Changes to a nanobody against a thiamine-binding protein domain-containing protein

Target, thiamine-binding protein domain-containing protein: MAIVEFTIVPIGTGSTSLSCYVADLYKVLEQKTDIKFQMNSMSTTIEGPLHRLLEIVEELHEIPFQAGAKRVSTSIKIDDRRDKEGSSEQKLQSVKNQLAKSSIL

Starting nanobody, numbered sequentially along the chain: QVQLVESGGGLVQAGGSLRLSCGASGTISDMLFLGWYRQASGKQRELVASIIVGGSTEYADSVKGRFTISRDNAKNTVYLQMNSLKPEDTAVYYCKAKDNLNFERREYWGQGTQVTVSS

Predicted starting complex, target first:
């Protein structure tokens, strides 16, 4: 199970606002029932198998290009914890569905 | 838990106007989706209007140009301004909100308010 935080920014297009892409990101993410997500004013965070999350970020990276942007900078932060799955500490209790597909462990 | 309570429904003549309100027991500023649905007798509930994160709005074709969804985050209230009402707009109107607090996809529904448009 991994958590990916990302920010997608069109660069040098004459476009001024990033907020117009937020609705498009939400529409795509809402349909991804196999992952969890949260959106805030500064970034978007997704949770699931790492390879799946990176596929989703790449898909979302295309959204500004589809809307006419010519250059996009995307920042990605990955938090991938594999060390203490048997602990009684259950901050994200729903991790039970993070299964063998998410890693080579 | 967020509770939603609709108000402003009633009986109105065709061509008239009503403004529906949906009061929330918590903040709505962080909601990913705010919307109005309606259900006429014997029919399925249908989306009427929505606001999603980023401010984008959508309307059912049957209400475009006549209905306007809006919100007041300071009052934690969602509105539906309904103008040029038709008998076909008669239904129970429901408010819906979604959040993803703690990565959990959560939906909230109000109990509904009746709108009746007489010919």
């Amino acid at each position: 199970m991994a958590i990916v935080e990302f920010t997608i920014v069109p660069i040098g297009t004459g476009s001024t606002s990033l907020s117009c892409y937020v609705a498009d990101l939400y529409k795509v993410l809402e349909q991804k029932t196999d992952i969890k997500f949260q959106m805030n004013s500064m970034s978007t965070t997704i949770e699931g198998p790492l390879h799946r999350l990176l596929e989703i970020v790449e898909e979302l990276h295309e959204i500004p290009f589809q809307a006419g942007a010519k250059r996009v900078s995307t920042s990605i932060k990955i938090d991938d914890r594999r060390d203490k799955e048997g602990s009684s500490e259950q901050k994200l209790q729903s991790v039970k569905n993070q299964l063998a597909k998410s890693s080579i462990l | 838990q967020v509770q939603l309570v609709e108000s402003g429904g009633g009986l109105v003549q065709a061509g008239g106007s009503l403004r529906l309100s949906c009061g929330a027991s918590g903040t709505i500023s962080d909601m990913l989706f705010l919307g109005w649905y309606r259900q006429a007798s014997g029919k399925q509930r249908e989306l009427v209007a929505s606001i999603i994160v980023g401010g984008s709005t959508e309307y059912a074709d049957s209400v475009k140009g006549r209905f306007t969804i809006s919100r007041d985050n300071a009052k934690n209230t969602v509105y539906l301004q309904m103008n040029s009402l038709k008998p076909e707009d008669t239904a129970v109107y429901y408010c819906k909100a979604k959040d993803n607090l703690n990565f959990e996809r959560r939906e909230y529904w109000g109990q509904g308010t009746q709108v009746t448009v007489s010919s």

All structures here are predicted, and effects on binding are computed from them rather than measured.

The first candidate is K98H, in the binder's CDR3, where Lys98 forms a salt bridge with Glu30 on a target helix. Predicted binding shows a loss relative to the starting design, which remains the working design. His98 hydrogen-bonds to and packs against target Tyr26 instead. Binder Phe103 gains contact with target Ile46 and Glu47, but binder Arg105 loses its hydrogen bonds to the target backbone. A shorter, mostly neutral histidine probably cannot replace the charge pair.

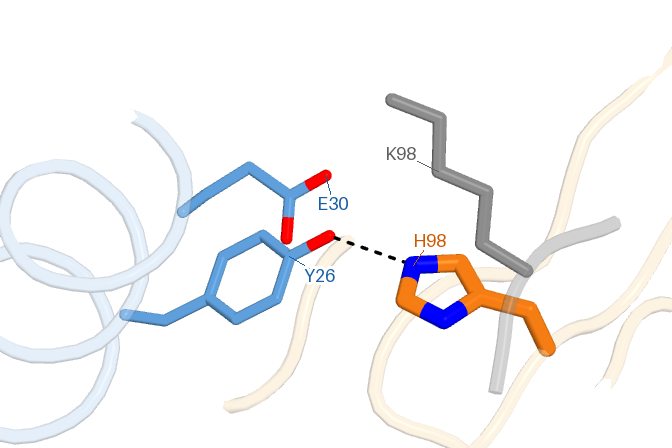
K98H with target Tyr26 and Glu30, the old side chain in gray, the new in orange and the target's residues in blue. Each close-up shows one of several predicted models, with close polar atoms joined by dashes; the discussion ignores those that don't recur across predictions.

N102T changes a CDR3 asparagine that only grazes target Gln38. As a result, predicted affinity decreases sharply, and the model cannot place the binder reliably. So light a contact does not explain this; a branched threonine may disturb the loop's shape.

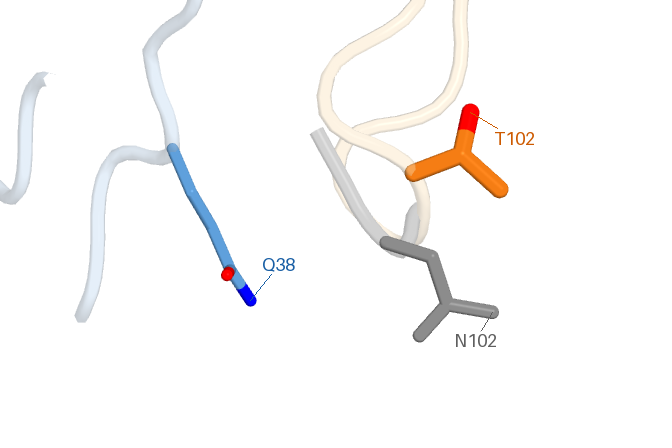
N102T with target Gln38.

L32D/L101Y/F103W spans CDR1 and CDR3. Leu32 packs against target Tyr26, Phe37 and Met39, Leu101 brushes Gln38, and Phe103 lies on the strand residues Lys36, Phe37, Gln38 and Thr45. Introducing these changes lowers predicted affinity. Asp32 keeps only Tyr26, Tyr101 makes no lasting contact, Trp103 trades Gln38 for Glu47, and binder Asn100 stops packing against Phe37. A carboxylate on a hydrophobic patch is a plausible cost, though no change is isolated.

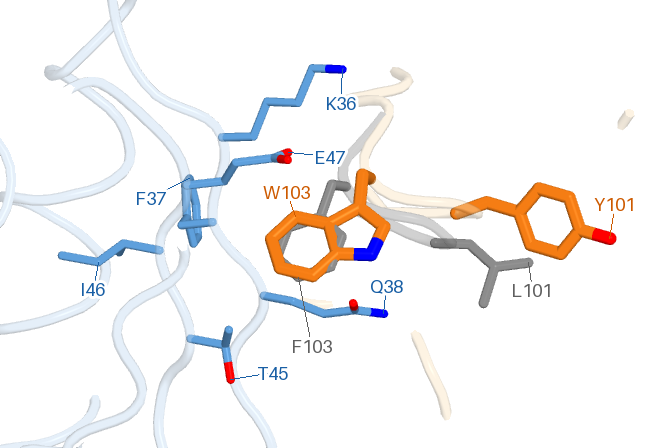
F103W and L101Y with target residues including Lys36, Phe37, Gln38 and Glu47.

In G54P/S56A/R105L, CDR2's Gly54 lightly touches target Ser19 and Val22, and Ser56 grazes Ala23 and Lys27. CDR3's Arg105 hydrogen-bonds to the backbone of target Glu30, Lys32 and Ile35 and rests against Phe37. The computed result is a large loss, with no dependable complex. Leucine cannot donate arginine's side-chain hydrogen bonds, and proline restricts the backbone, so either could contribute.

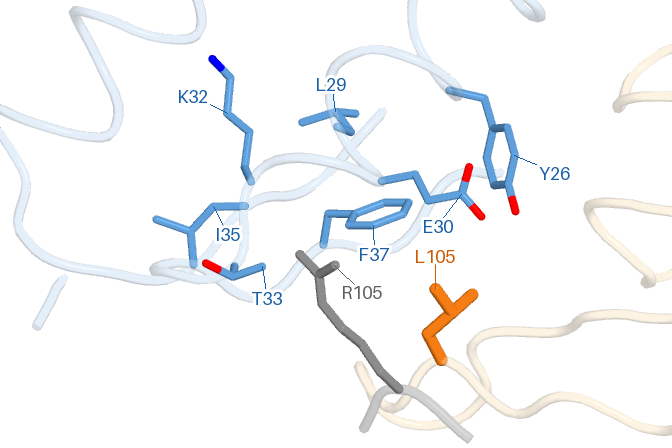
R105L with target residues including Glu30, Lys32, Ile35 and Phe37.

L32F puts an aromatic ring where the binder's leucine meets target Tyr26, Phe37 and Met39. With this change, modelled affinity falls steeply and the binding position becomes uncertain. Both residues are hydrophobic, which suggests that the patch selects for shape as well as chemistry.

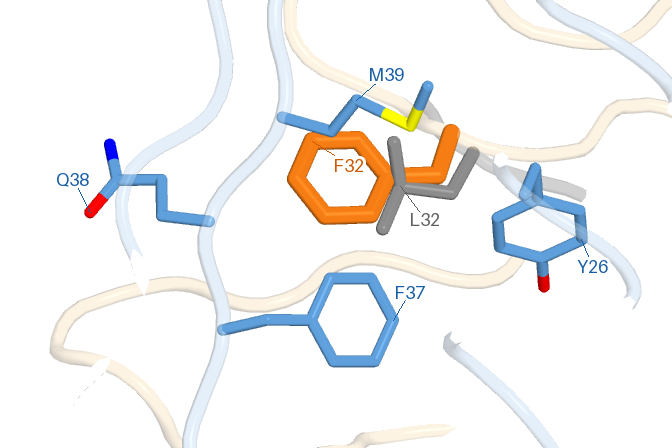
L32F with target Tyr26, Phe37, Gln38 and Met39.

S56A/D99E/E104R changes the serine near target Ala23 and Lys27, along with CDR3's Asp99 and Glu104, neither of which touches the target consistently. Introducing it greatly reduces predicted affinity, leaving no trustworthy arrangement. The old contacts do not account for this, although the charge reversal at 104 could affect the loop or its approach to the target.

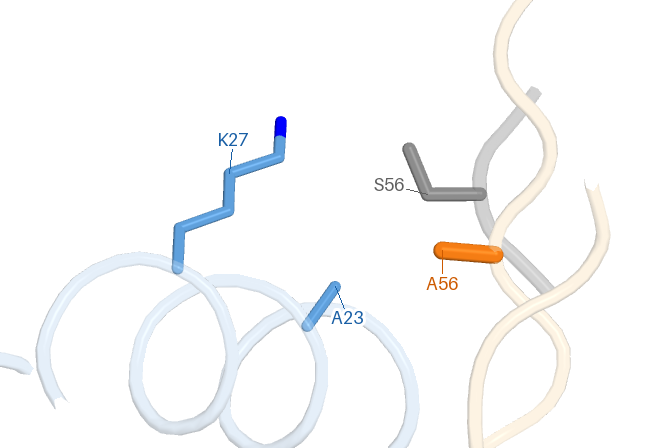
S56A with target Ala23 and Lys27.

L32I/N100D/R105N alters Leu32 on the hydrophobic patch, Arg105 with its bonds to the target backbone, and CDR3's Asn100, which packs against target Phe37 and hydrogen-bonds to its backbone. Predicted binding is far below that of the working design, and docking is unreliable. Aspartate lacks asparagine's side-chain donor, asparagine lacks arginine's reach, and isoleucine branches differently from leucine; their effects cannot be separated.

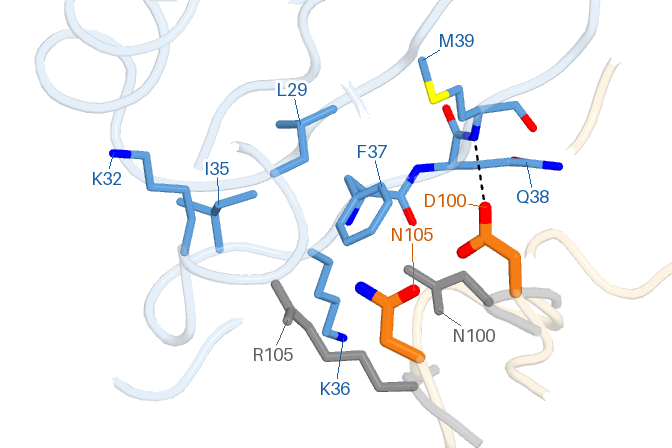
R105N and N100D with target residues including Lys32, Ile35, Phe37 and Gln38.

L32F/F33M/G54Y changes Leu32, its CDR1 neighbour Phe33, which grazes target Tyr26, and Gly54 beside target Ser19 and Val22. As a result, computed affinity drops heavily, and no clear binding mode emerges. L32F does this alone, so little can be learned about the other changes.

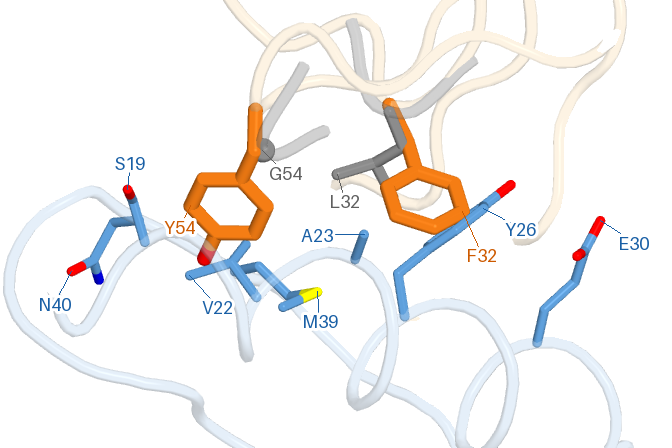
G54Y and L32F laid onto the earlier design's pose, with target residues including Ser19, Val22, Tyr26 and Met39.

F103L replaces the CDR3 ring lying across target Lys36, Phe37, Gln38 and Thr45. Introducing it increases predicted affinity, and this candidate becomes the working design. Leu103 keeps all that packing and adds a hydrogen bond from its backbone to Gln38. The smaller hydrophobic side chain probably lets the loop settle closer to the target strand.

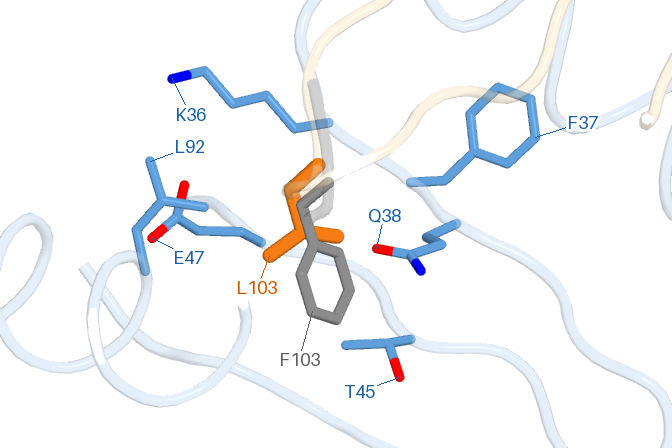
F103L with target residues including Lys36, Phe37, Gln38 and Thr45.

In I52P/G54S/N100Y, CDR2's Ile52 packs against the target helix at Ala23, Tyr26 and Lys27, Gly54 skims the same helix, and Asn100 bonds to the backbone of target Phe37. The prediction is a large loss against the working design, without a credible complex. Proline could distort CDR2, and tyrosine is unlikely to reproduce asparagine's bonding geometry, but neither is tested alone.

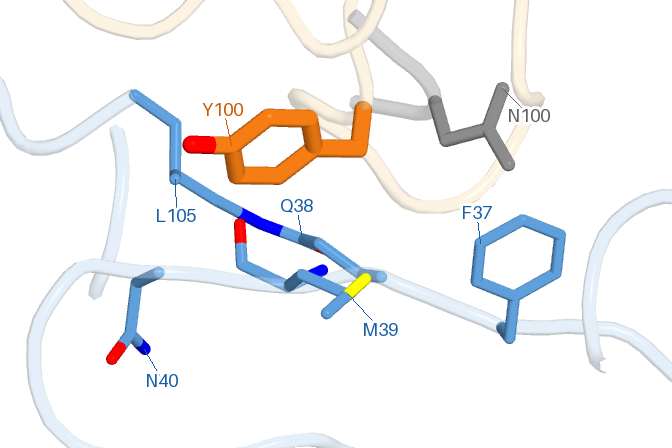
N100Y laid onto the earlier design's pose, with target residues including Phe37, Gln38 and Met39.

V53L/G54T/L101V involves CDR2's Val53, which sits against target Val22, Tyr26 and Met39, plus the light contacts of Gly54 with the helix and Leu101 with Gln38. Expected affinity decreases greatly, and the binder's placement is unresolved. Enlarging adjacent CDR2 residues may crowd the helix, though a contribution from Val101 cannot be excluded.

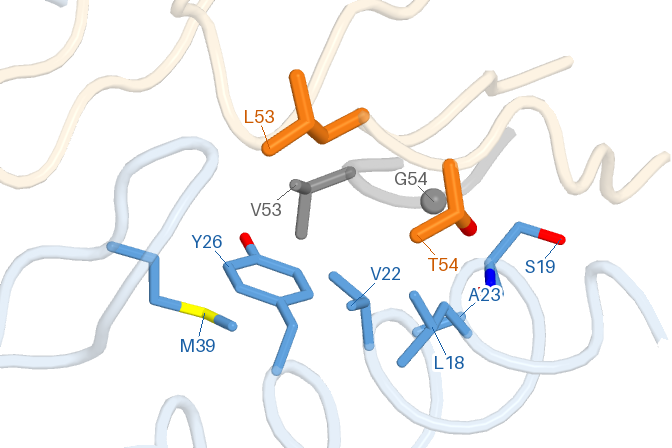
V53L and G54T laid onto the earlier design's pose, with target residues including Ser19, Val22, Tyr26 and Met39.

T57I changes a CDR2 threonine with no regular target contact. Introducing it leaves predicted affinity about unchanged, and it is not kept. Ile57 also stays clear of the target, so its added hydrophobicity probably has nothing to act on.

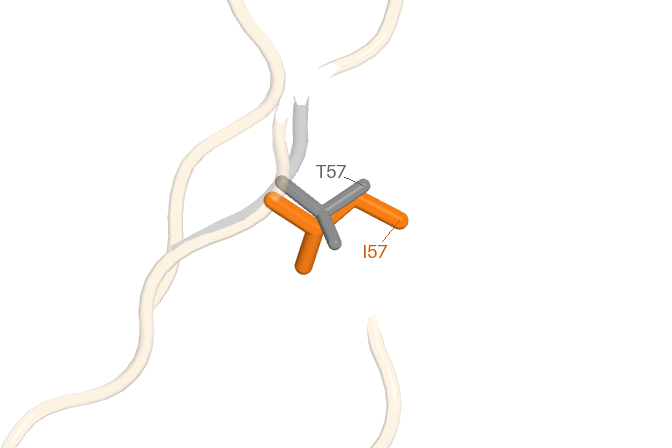
T57I, with no target residue close enough to be drawn.

N100I replaces the binder amide that hydrogen-bonds to the backbone of target Phe37 and packs against that residue. Modelled binding is far weaker, with no settled orientation. Isoleucine offers packing but no side-chain hydrogen bond. Together with the aspartate and tyrosine candidates, this suggests a need for a compact donor at the target strand.

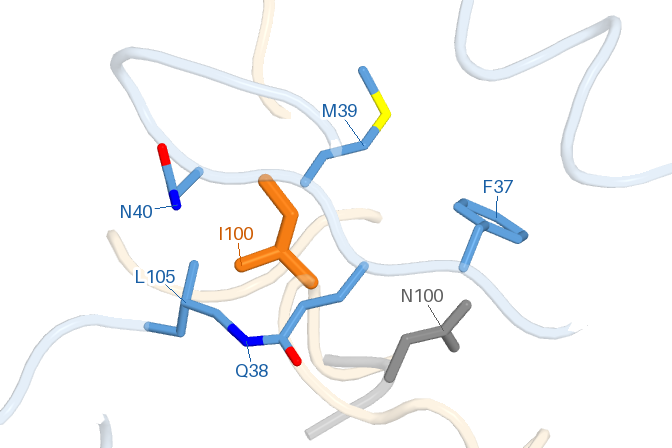
N100I laid onto the earlier design's pose, with target residues including Phe37, Gln38 and Met39.

E58D shortens a CDR2 glutamate that forms a salt bridge with target Lys27. Predicted affinity roughly holds, and the working design keeps Glu58. Asp58 makes no persistent target contact, so this bridge appears to contribute little, perhaps because it is exposed to water.

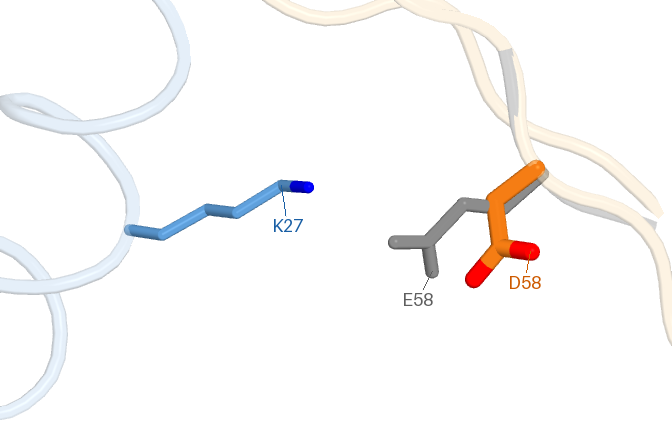
E58D with target Lys27.

L32F is next made on the F103L background, where Leu32 still contacts target Tyr26, Phe37 and Met39. Introducing it sharply decreases predicted affinity, again without a reliable complex. The change in CDR3 does not appear to make room for a ring in CDR1.

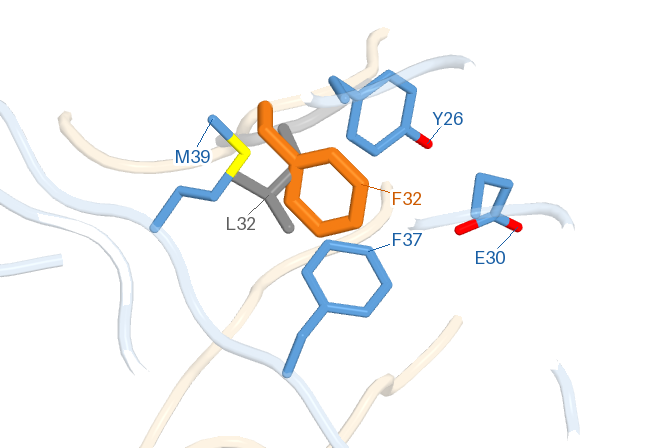
L32F laid onto the earlier design's pose, with target Tyr26, Glu30, Phe37 and Met39.

S56Q lengthens the CDR2 residue that brushes target Ala23 and Lys27. The computed result is near parity with the working design, which stays as it is. Gln56 gains a hydrogen bond to Lys27, but the cost of ordering a flexible side chain may offset it.

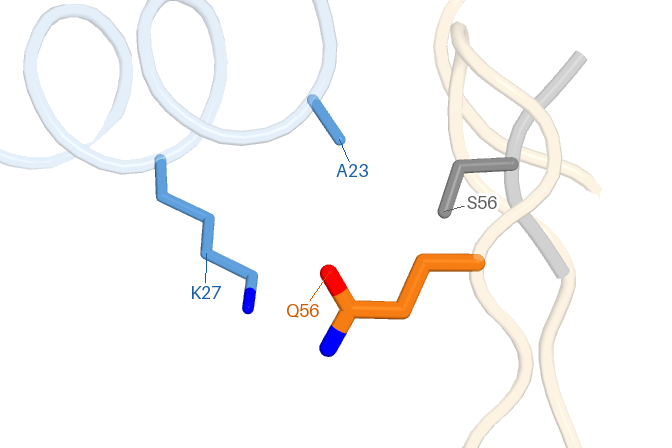
S56Q with target Ala23 and Lys27.

D30S/I52T/E104Y changes Ile52, on target Ala23, Tyr26 and Lys27, together with CDR1's Asp30 and CDR3's Glu104, which lack stable target contacts. As a result, predicted affinity falls markedly and the model finds no convincing fit. Threonine offers the helix less hydrophobic surface, a possible cause, but the other changes also remove negative charge.

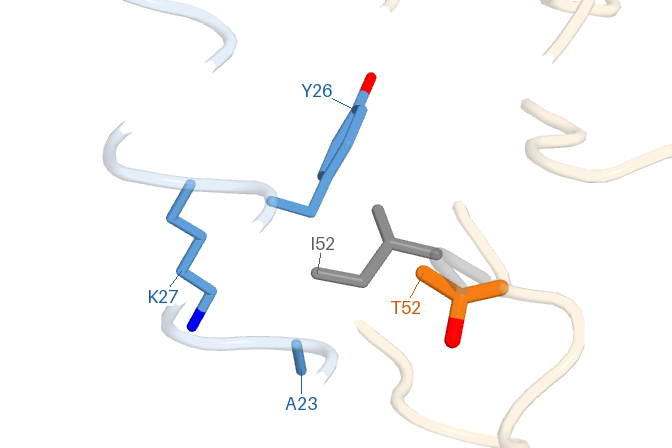
I52T laid onto the earlier design's pose, with target Ala23, Tyr26 and Lys27.

G55D/D99R/L101I changes CDR2's Gly55 and CDR3's Asp99, neither in steady contact with the target, and Leu101, which grazes target Gln38. Introducing them raises predicted affinity, and all are carried into the working design. Asp55 and Arg99 still make no lasting contact, and Ile101 touches Gln38 only lightly. Elsewhere, the backbone of binder Asn100 gains a hydrogen bond to Gln38 and Glu104 now packs against target Lys36, while Arg105 loses a salt bridge with Glu30. The benefit seems indirect, perhaps through CDR3's shape, and cannot be assigned to one change.

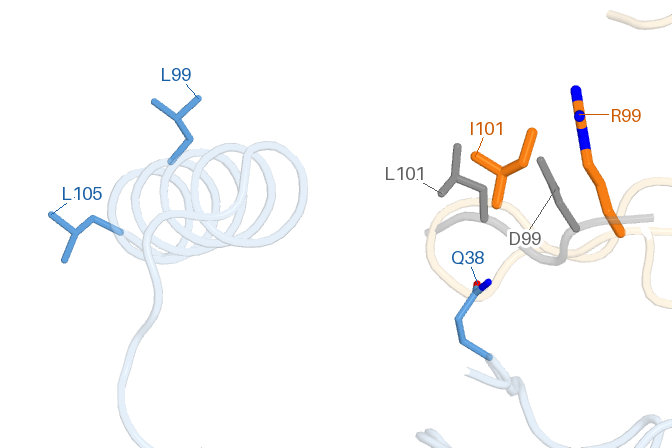
L101I and D99R with target Gln38, Leu99 and Leu105.

L32F/E104R/R105W changes Leu32 on the hydrophobic patch, Glu104, now packed against and salt-bridged to target Lys36, and Arg105, still bonded to the backbone of target Glu30, Lys32 and Ile35. Predicted binding shows a large loss, and the complex is poorly defined. Arg104 would face a like charge and tryptophan could hardly reproduce arginine's bonds, but L32F alone gives such a loss in earlier designs.

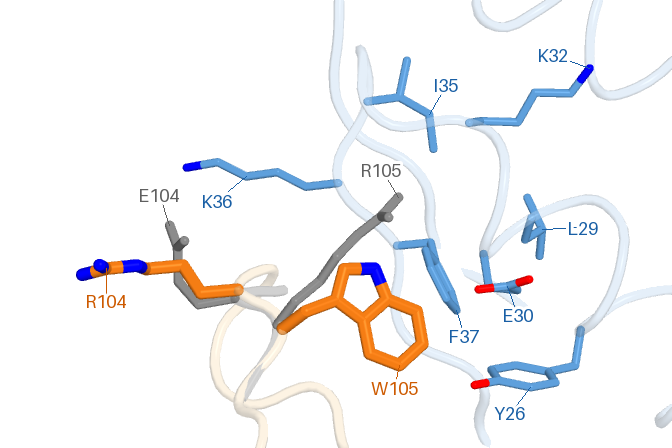
R105W and E104R laid onto the earlier design's pose, with target residues including Glu30, Lys32, Ile35 and Lys36.

The best design overall carries G55D/D99R/L101I/F103L. It is predicted to bind far better than the start, with a confidently modelled interface.

Final nanobody: QVQLVESGGGLVQAGGSLRLSCGASGTISDMLFLGWYRQASGKQRELVASIIVGDSTEYADSVKGRFTISRDNAKNTVYLQMNSLKPEDTAVYYCKAKRNINLERREYWGQGTQVTVSS

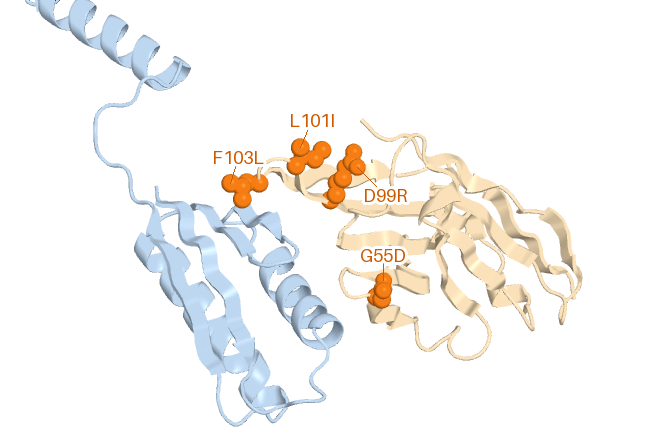
The final complex, with the target in pale blue, the binder in pale orange and the side chains that differ from the start as orange spheres.

Against this target, the predictions favor modestly sized hydrophobic side chains: binder Leu32 on target Tyr26, Phe37 and Met39, Ile52 and Val53 on the helix around Tyr26, and Leu103 on the strand at Lys36 to Gln38. Leucine outperforms phenylalanine at both 32 and 103, whereas positions 52 and 53 are only tested in combinations.

They also favor a polar CDR3 matched to the target: Lys98 paired with Glu30, Asn100 bonded to the Phe37 backbone, and the binder's backbone at 100, 102 and 103 bonded to Gln38. Glu104 opposite target Lys36 and Arg105 against the backbone of Glu30, Lys32 and Ile35 look worth keeping, although neither is changed alone.

The changes to avoid, on these predictions, are phenylalanine at 32, histidine at 98, isoleucine at 100 and threonine at 102. Every candidate that replaces Gly54 also fares badly, always alongside other changes. Gaining or losing a polar contact with target Lys27, from binder position 56 or 58, makes little predicted difference.